Designing a minibinder against a bacterial VRR-NUC domain-containing protein

Target sequence: MASQKHQFIVGLVIKKIRQAGYEITAVDGKYPGLLGDKLPTPPTVLRHRPDVVGINEAGQVCIGEAKTEEDAFSKRTIEQIDDFSMLELNGFLCELTIGVPADIKTAFVSLLRSYGFISRKNINVFYVPSEIISDKTTKF

Starting binder, 75 residues: SERVREIVEEIRRRGPGGYITADEFLDILREYGVPEELVDRFRKFFEKMDFDNENGRYDLDDLVTVFLFYFELQQ

In silico complex, binder last:
């Protein structure tokens, strides 16, 4: 089950991927205000199920992942980054877009560096400020 | 809720070219009774988040998406 924080970051990943020229073809979860209700769940790719999959007009695939503080530094995360950033389809490396909380940026950059991922130009990371993704809920 | 819907409609009305400034967005929130604490959280979020903008004007869909996701529309 995805947390609200994870779902929020997935929504932003979807927006980033669409802004980069991809059409979303699969998503893990429901995003009716953003995508409607007809998209399938992504299949397992190599070892892991992506959060988001898109394709552009050239046939290049983009994979999207949302991370939270609880899972960003896991073995699963390292495997996902390696698997998805090395996947080739139609003569292209897939693009990998990752949304990560800004509060852990320094540690996450260190992770990418320590595993040699920082040199992979097809890995795109953006950082989500905590002001909206905090645990506090304000109703009005 | 009804107020959330009204705010979304007003955001879209005030951005006839599909863009508005962060200040205009925040003013709409204040006009519709959004607590200043939450308005301030949205302000800080947009100051730090790297959304595409044109001279300080933001895409309405980005602003509406962030607003709706905050308010449990998916639960």
């Amino acid at each position: 089950m995805a947390s609200q924080k994870h779902q929020f970051i997935v929504g932003l990943v979807i927006k980033k991927i669409r802004q980069a020229g991809y059409e979303i073809t699969a998503v893990d979860g429901k995003y009716p205000g953003l995508l409607g209700d007809k998209l399938p769940t992504p299949p397992t790719v190599l070892r892991h199920r992506p959060d988001v999959v898109g394709i552009n007009e050239a046939g290049q695939v983009c994979i999207g992942e949302a991370k939270t503080e609880e899972d960003a530094f896991s073995k699963r995360t390292i495997e996902q980054i390696d698997d998805f950033s090395m996947l080739e389809l139609n003569g292209f490396l897939c693009e990998l877009t990752i949304g990560v909380p800004a509060d852990i940026k320094t540690a996450f950059v260190s992770l990418l560096r320590s595993y040699g991922f920082i040199s992979r130009k097809n890995i795109n990371v953006f950082y989500v400020p905590s002001e909206i993704i905090s645990d506090k809920t304000t109703k009005f | 809720s009804e107020r959330v819907r009204e705010i979304v409609e007003e955001i879209r009305r005030r951005g006839p070219g599909g863009y508005i400034t962060a200040d205009e967005f925040l003013d709409i929130l204040r006009e519709y009774g959004v607590p200043e604490e939450l308005v301030d959280r949205f302000r800080k979020f947009f100051e730090k988040m790297d959304f595409d903008n044109e001279n300080g004007r933001y895409d309405l869909d980005d602003l509406v998406t962030v607003f709706l996701f905050y308010f449990e529309l998916q639960q």

The site on the target includes a helical stretch from Gln4 to Gln19, a short segment from Tyr31 to Leu34, and the C-terminal region from Tyr127 to Phe140. It mixes hydrophobic side chains with charged and polar ones. All structures and outcomes here are computed predictions, and none comes from an experiment. The starting binder, which the model cannot place reliably on the target, is the first incumbent, the best design so far against which a candidate is judged.

Candidate 1 combines R3V and E72D, and the modelled interface deteriorates. Binder helix 1 loses a positive charge and an acidic side chain in helix 4 gets shorter. Neither design docks convincingly, so contacts cannot explain the result.

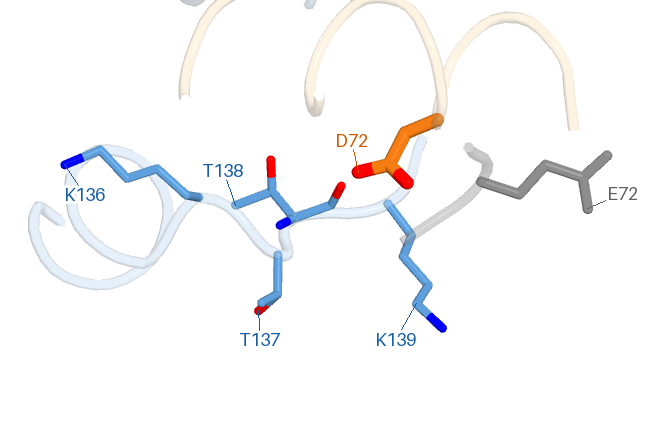
E72D near target Lys136 to Lys139, with the old binder laid onto the new pose; in the close-ups, old side chains are gray, new ones orange and target residues blue. In every panel, a dashed line is a polar contact in that particular model; the description keeps to bonds found in a majority of the models.

Candidate 2 carries E37M and D62S, with a negative predicted effect. The pair removes acidic groups from binder helices 3 and 4, and the placement stays uncertain.

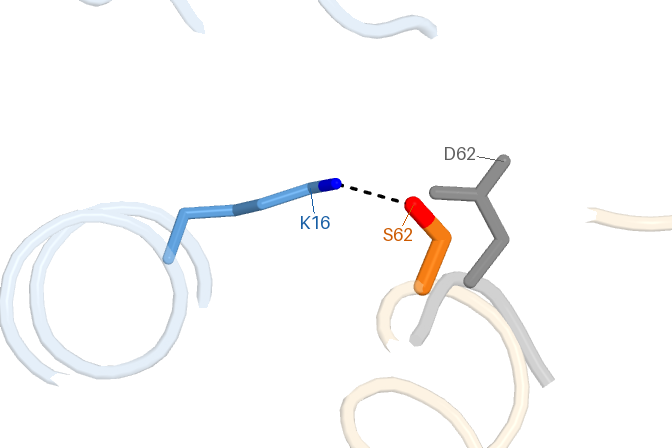
D62S near target Lys16, with the old binder laid onto the new pose.

Candidate 3, with Y32H and Q74R, is predicted to be tolerated, without gain. A smaller ring in helix 2 and an added charge in helix 4 leave the binding mode unresolved, so the incumbent stays.

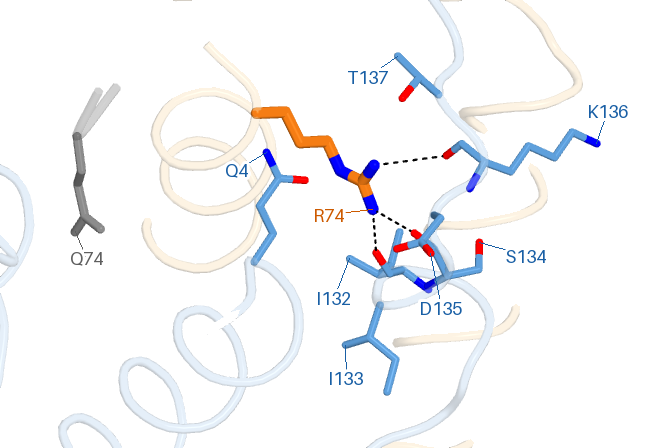
Q74R near target Gln4 and Ile132 to Thr137, with the old binder overlaid on the new pose.

Candidate 4 pairs R3M with K48L, and the modelled interaction gets weaker. Basic residues in helices 1 and 3 become hydrophobic, but there are no dependable contacts to interpret.

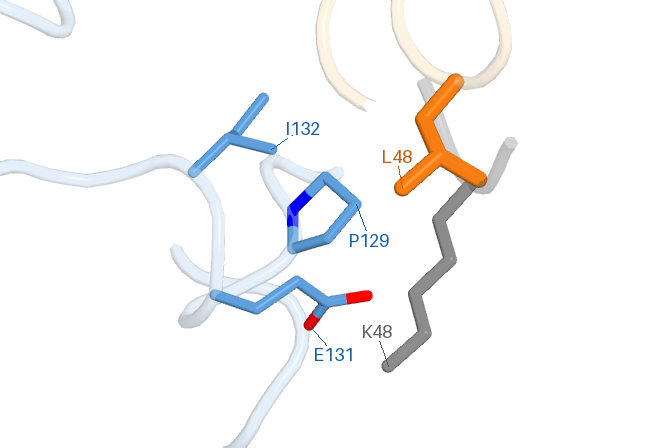
K48L with target Pro129, Glu131 and Ile132.

Candidate 5 makes R41H, and the prediction hardly moves. Replacing this long, charged helix 3 side chain with a compact ring does not settle the binder in place, and the mutation is dropped.

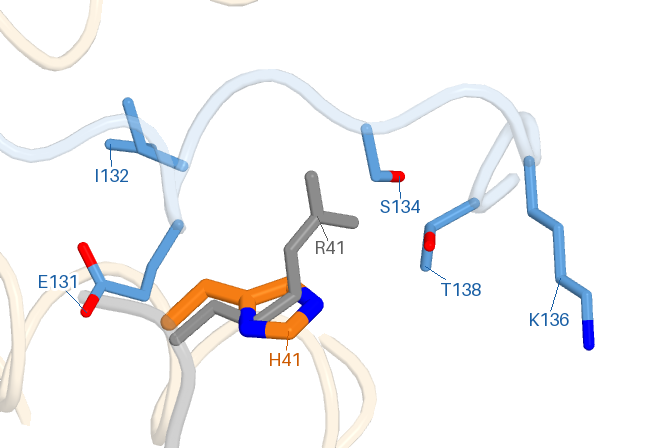
R41H with target Glu131, Ile132, Ser134, Lys136 and Thr138.

Candidate 6 introduces R41F and D50E, which together are predicted to be damaging. Position 41 becomes hydrophobic and an acidic loop residue lengthens. With docking still unreliable, the cause is unclear.

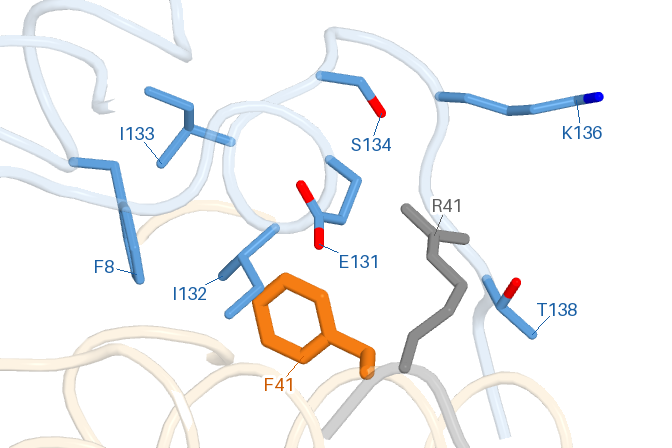
R41F among target residues including Phe8, Glu131 and Ile132.

Candidate 7 has L38V and D62A, and is expected to reduce affinity. Side chains shrink in helices 3 and 4, again without a trustworthy pose. Both candidates that remove binder Asp62 fare worse, although each includes a second mutation.

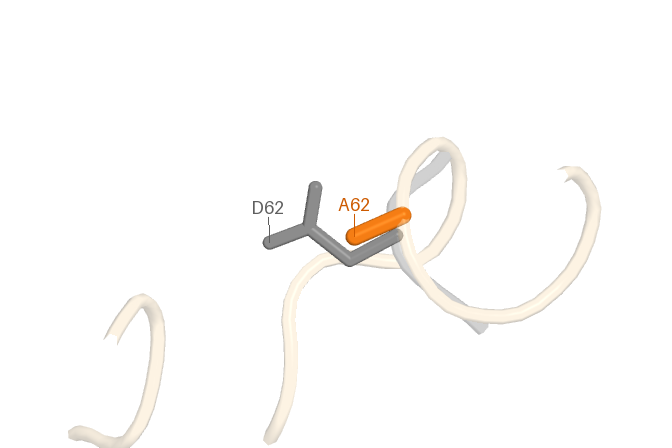
D62A, with the old binder laid onto the new pose and no target residue close enough to draw.

Candidate 8 brings F69I and Y70W, and the modelled interface improves greatly. A defined pose now appears, anchored by these helix 4 neighbors. Binder Ile69 nestles against target Phe8, Gly11, Leu12 and Leu34. Binder Trp70 rests on target Ile132 and Phe140 and hydrogen-bonds to the Ile132 backbone. Isoleucine plausibly fits the hollow beside the glycine better than a rigid ring, while tryptophan offers both a broad nonpolar face and a hydrogen-bond donor. Their separate contributions are unknown, and both pass into the new incumbent.

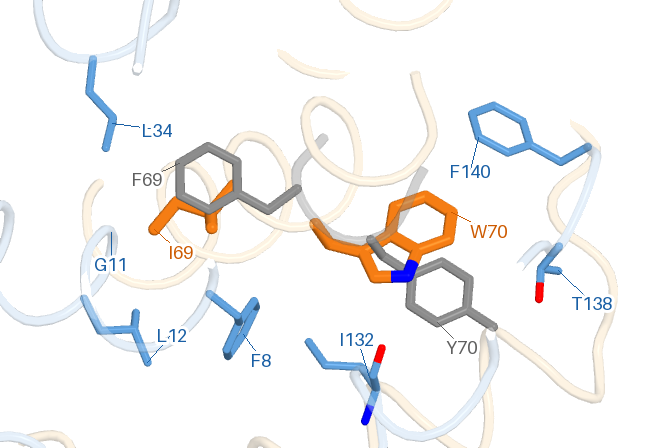
F69I and Y70W with target Phe8, Gly11, Leu12, Leu34, Ile132, Thr138 and Phe140.

Candidate 9 contains V66T and I69V, and the modelled interface is essentially unchanged. Binder Thr66 only grazes target Phe8, Leu12 and Ile132, as valine did. The shorter Val69 loses target Leu12 but keeps Phe8, Gly11 and Leu34, while binder Phe45 picks up target Val128. Position 69 seems to accept a slightly smaller hydrophobic residue. Neither mutation is kept.

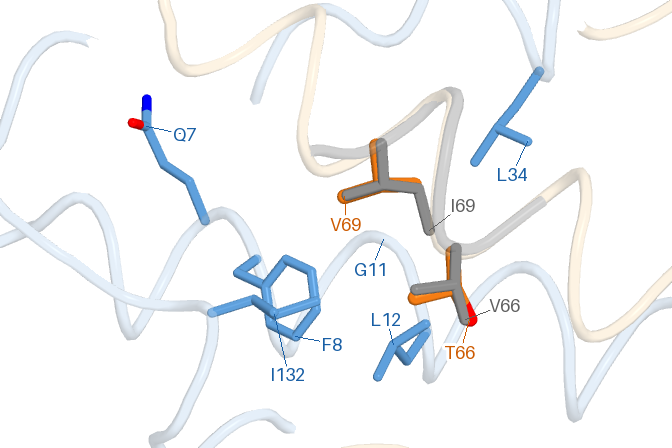
I69V and V66T with target Gln7, Phe8, Gly11, Leu12, Leu34 and Ile132.

Candidate 10 makes E72D alone, and it is predicted to be advantageous. Binder Glu72 touched target Pro32 and hydrogen-bonded to the Gly33 backbone. Asp72 keeps both, adds packing against Tyr31 and Gly33, and forms a further hydrogen bond to the Leu34 backbone. The shorter side chain probably positions its carboxylate better for these backbone amides, outweighing the loss of packing between binder Trp70 and target Ile132. This becomes the incumbent. The same mutation was part of candidate 1, a reminder that outcomes depend on the surrounding sequence.

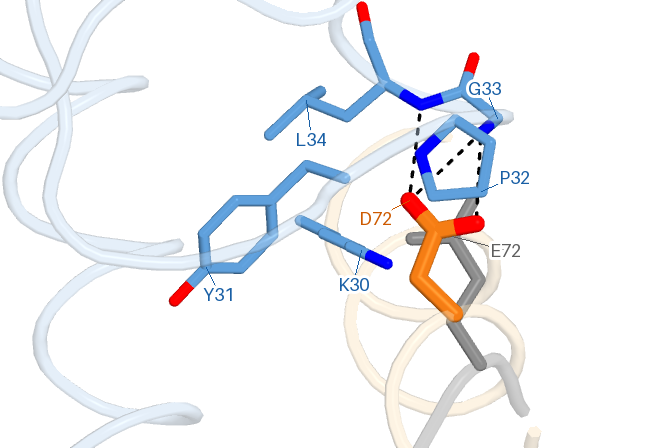
E72D beside target Lys30, Tyr31, Pro32, Gly33 and Leu34.

Candidate 11 joins F51K to T65W, and the modelled interaction gets much weaker. Binder Phe51, in a loop, and Thr65, in helix 4, both lay against target Lys15. Lys51 makes no lasting contact, perhaps because like charges repel. Trp65 keeps Lys15, reaches target Ile14, Arg18 and Leu34, and hydrogen-bonds to the Gly11 backbone. Yet binder Phe45, Met49 and Arg41 lose contacts with target Phe8, Pro129 and Glu131, respectively. The bulky ring may shift the binder, though either mutation could be responsible. Local gains do not guarantee a better interface.

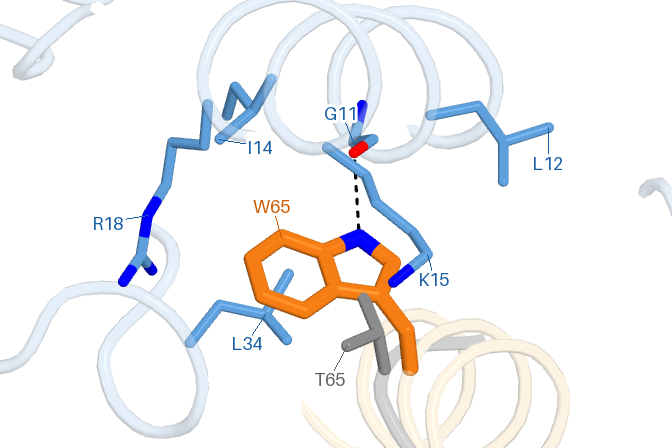
T65W with target Gly11, Leu12, Ile14, Lys15, Arg18 and Leu34.

Candidate 12, carrying V4A and L73T, is expected to enhance affinity. Binder position 4, in helix 1, has no steady contact before or after. In helix 4, Thr73 keeps leucine's packing on target Gln7 and Phe8 and adds Tyr31. Its backbone hydrogen bond to target Gln4 goes, but binder Gln74 now bonds to the Gln4 backbone. Binder Trp70 regains target Ile132 and Leu68 meets Gly33, while Arg41 loses its hydrogen bond to Glu131 and Asp72 its packing on Gly33. A smaller residue at 73 may let the helix seat better, though an indirect effect of Ala4 cannot be excluded. Both mutations enter the incumbent.

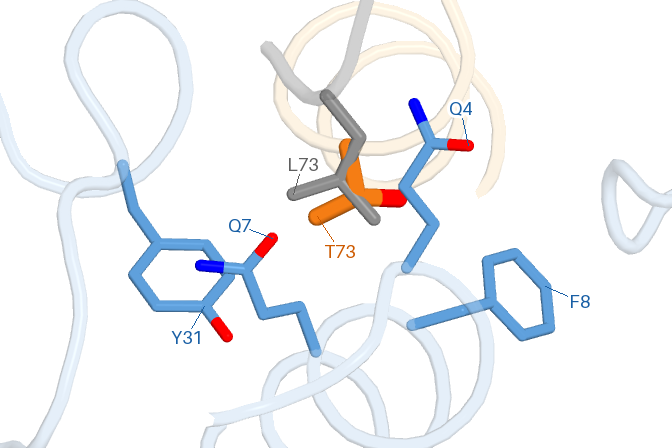
L73T with target Gln4, Gln7, Phe8 and Tyr31.

Candidate 13 makes G15A, and the predicted effect is neutral. This binder loop position has no stable contact as glycine or alanine. Binder Phe67 gains target Phe140 without evident benefit, and the incumbent stands.

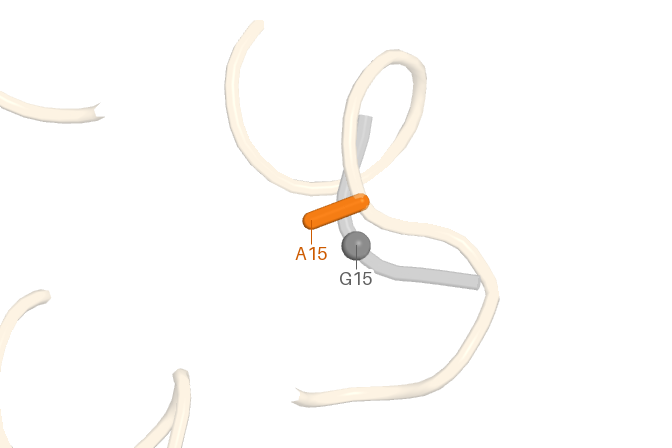
G15A, with no target residue near enough to draw.

Candidate 14 combines P35A and I69T, and the modelled interface deteriorates sharply. Binder Pro35, in a loop, brushed target Thr138 and Phe140, whereas alanine holds no contact. Thr69 keeps target Phe8 and Gly11 but loses both Leu12 and Leu34. Binder Thr73 also loses Tyr31, and Gln74 its bond to Gln4. Since similarly sized valine was tolerated in candidate 9, a hydroxyl in this oily patch is a likely problem, but losing the rigid proline may also matter.

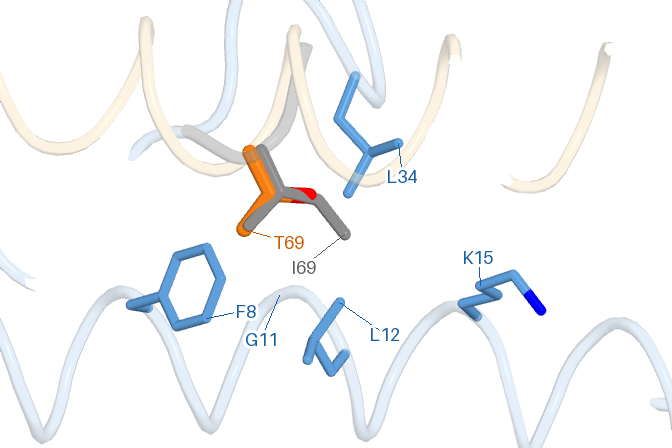
I69T with target Phe8, Gly11, Leu12, Lys15 and Leu34.

Candidate 15 makes K48Y, which is predicted to be severely damaging. Binder Lys48, in helix 3, packed against target Pro129 and Glu131 and formed a salt bridge with Glu131. Tyrosine keeps the packing but cannot supply the charge. Nearby, binder Arg41, Phe42 and Phe45 lose target Glu131, Ile132 and Pro129, respectively. This single mutation suggests that the salt bridge helps hold helix 3 in place, although the ring's bulk may contribute.

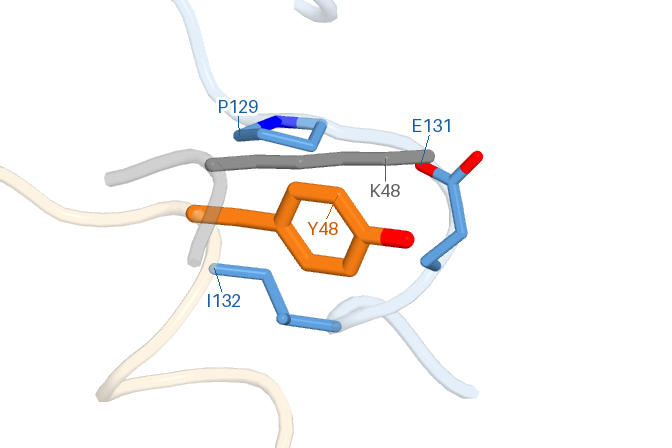
K48Y with target Pro129, Glu131 and Ile132.

Candidate 16 pairs F45N with F51W, and the predicted effect is strongly negative. Binder Phe45, in helix 3, bridged target Phe8, Pro129 and Ile132, but the small, polar asparagine keeps only Ile132. Trp51 loses target Lys15 despite remaining aromatic. The salt bridge from binder Lys48 also breaks, and new contacts from Met49, Val66 and Trp70 do not compensate. Lost hydrophobic packing is a plausible cause, though the two mutations cannot be separated.

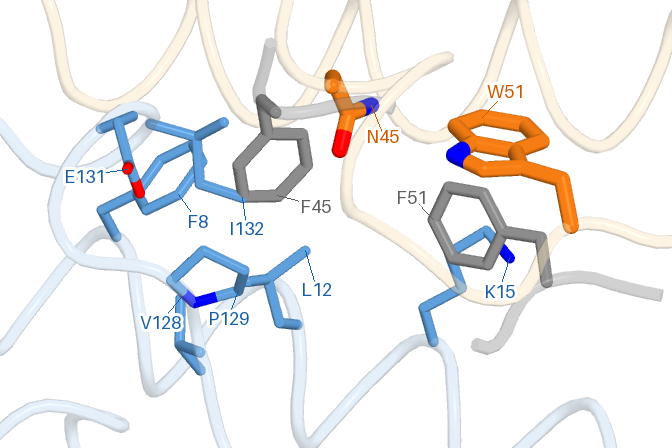
F45N and F51W with target Phe8, Leu12, Lys15, Val128, Pro129, Glu131 and Ile132.

The best design overall is candidate 12, which carries V4A, F69I, Y70W, E72D and L73T. Its interface is confidently predicted and far better than the modelled start.

Final binder: SERAREIVEEIRRRGPGGYITADEFLDILREYGVPEELVDRFRKFFEKMDFDNENGRYDLDDLVTVFLIWFDTQQ

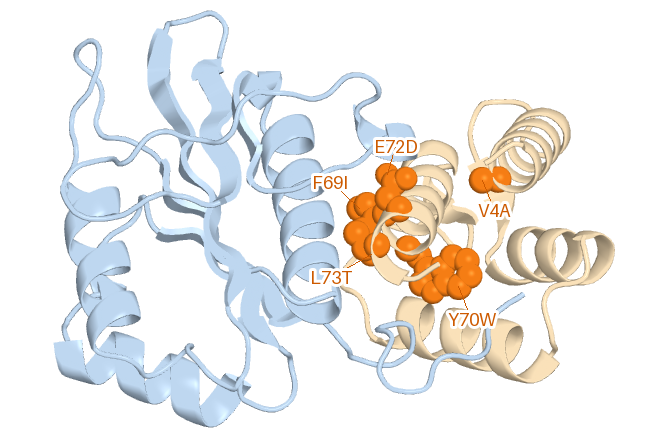
The final complex, with the target pale blue, the binder pale orange and side chains that differ from the start as orange spheres.

For this target, the predictions favor an interface carried by binder helices 3 and 4. In helix 4, they favor a branched hydrophobic residue at 69 against target Phe8, Gly11, Leu12 and Leu34, together with tryptophan at 70 for Ile132 and Phe140. A short acidic side chain at 72 suits the backbone of target Gly33 and Leu34, and a compact threonine fits at 73. In helix 3, the preferred residues are phenylalanine at 45, spanning target Phe8, Pro129 and Ile132, and lysine at 48, paired with Glu131. Around target Lys15, the best model uses binder Phe51 and Thr65 for packing and Asp62 for a salt bridge.

The clearest predicted penalty comes from replacing binder Lys48 with tyrosine. On the less direct evidence of paired mutations, the predictions also discourage polar residues at 45 or 69, a bulky ring at 65, and lysine or tryptophan at 51.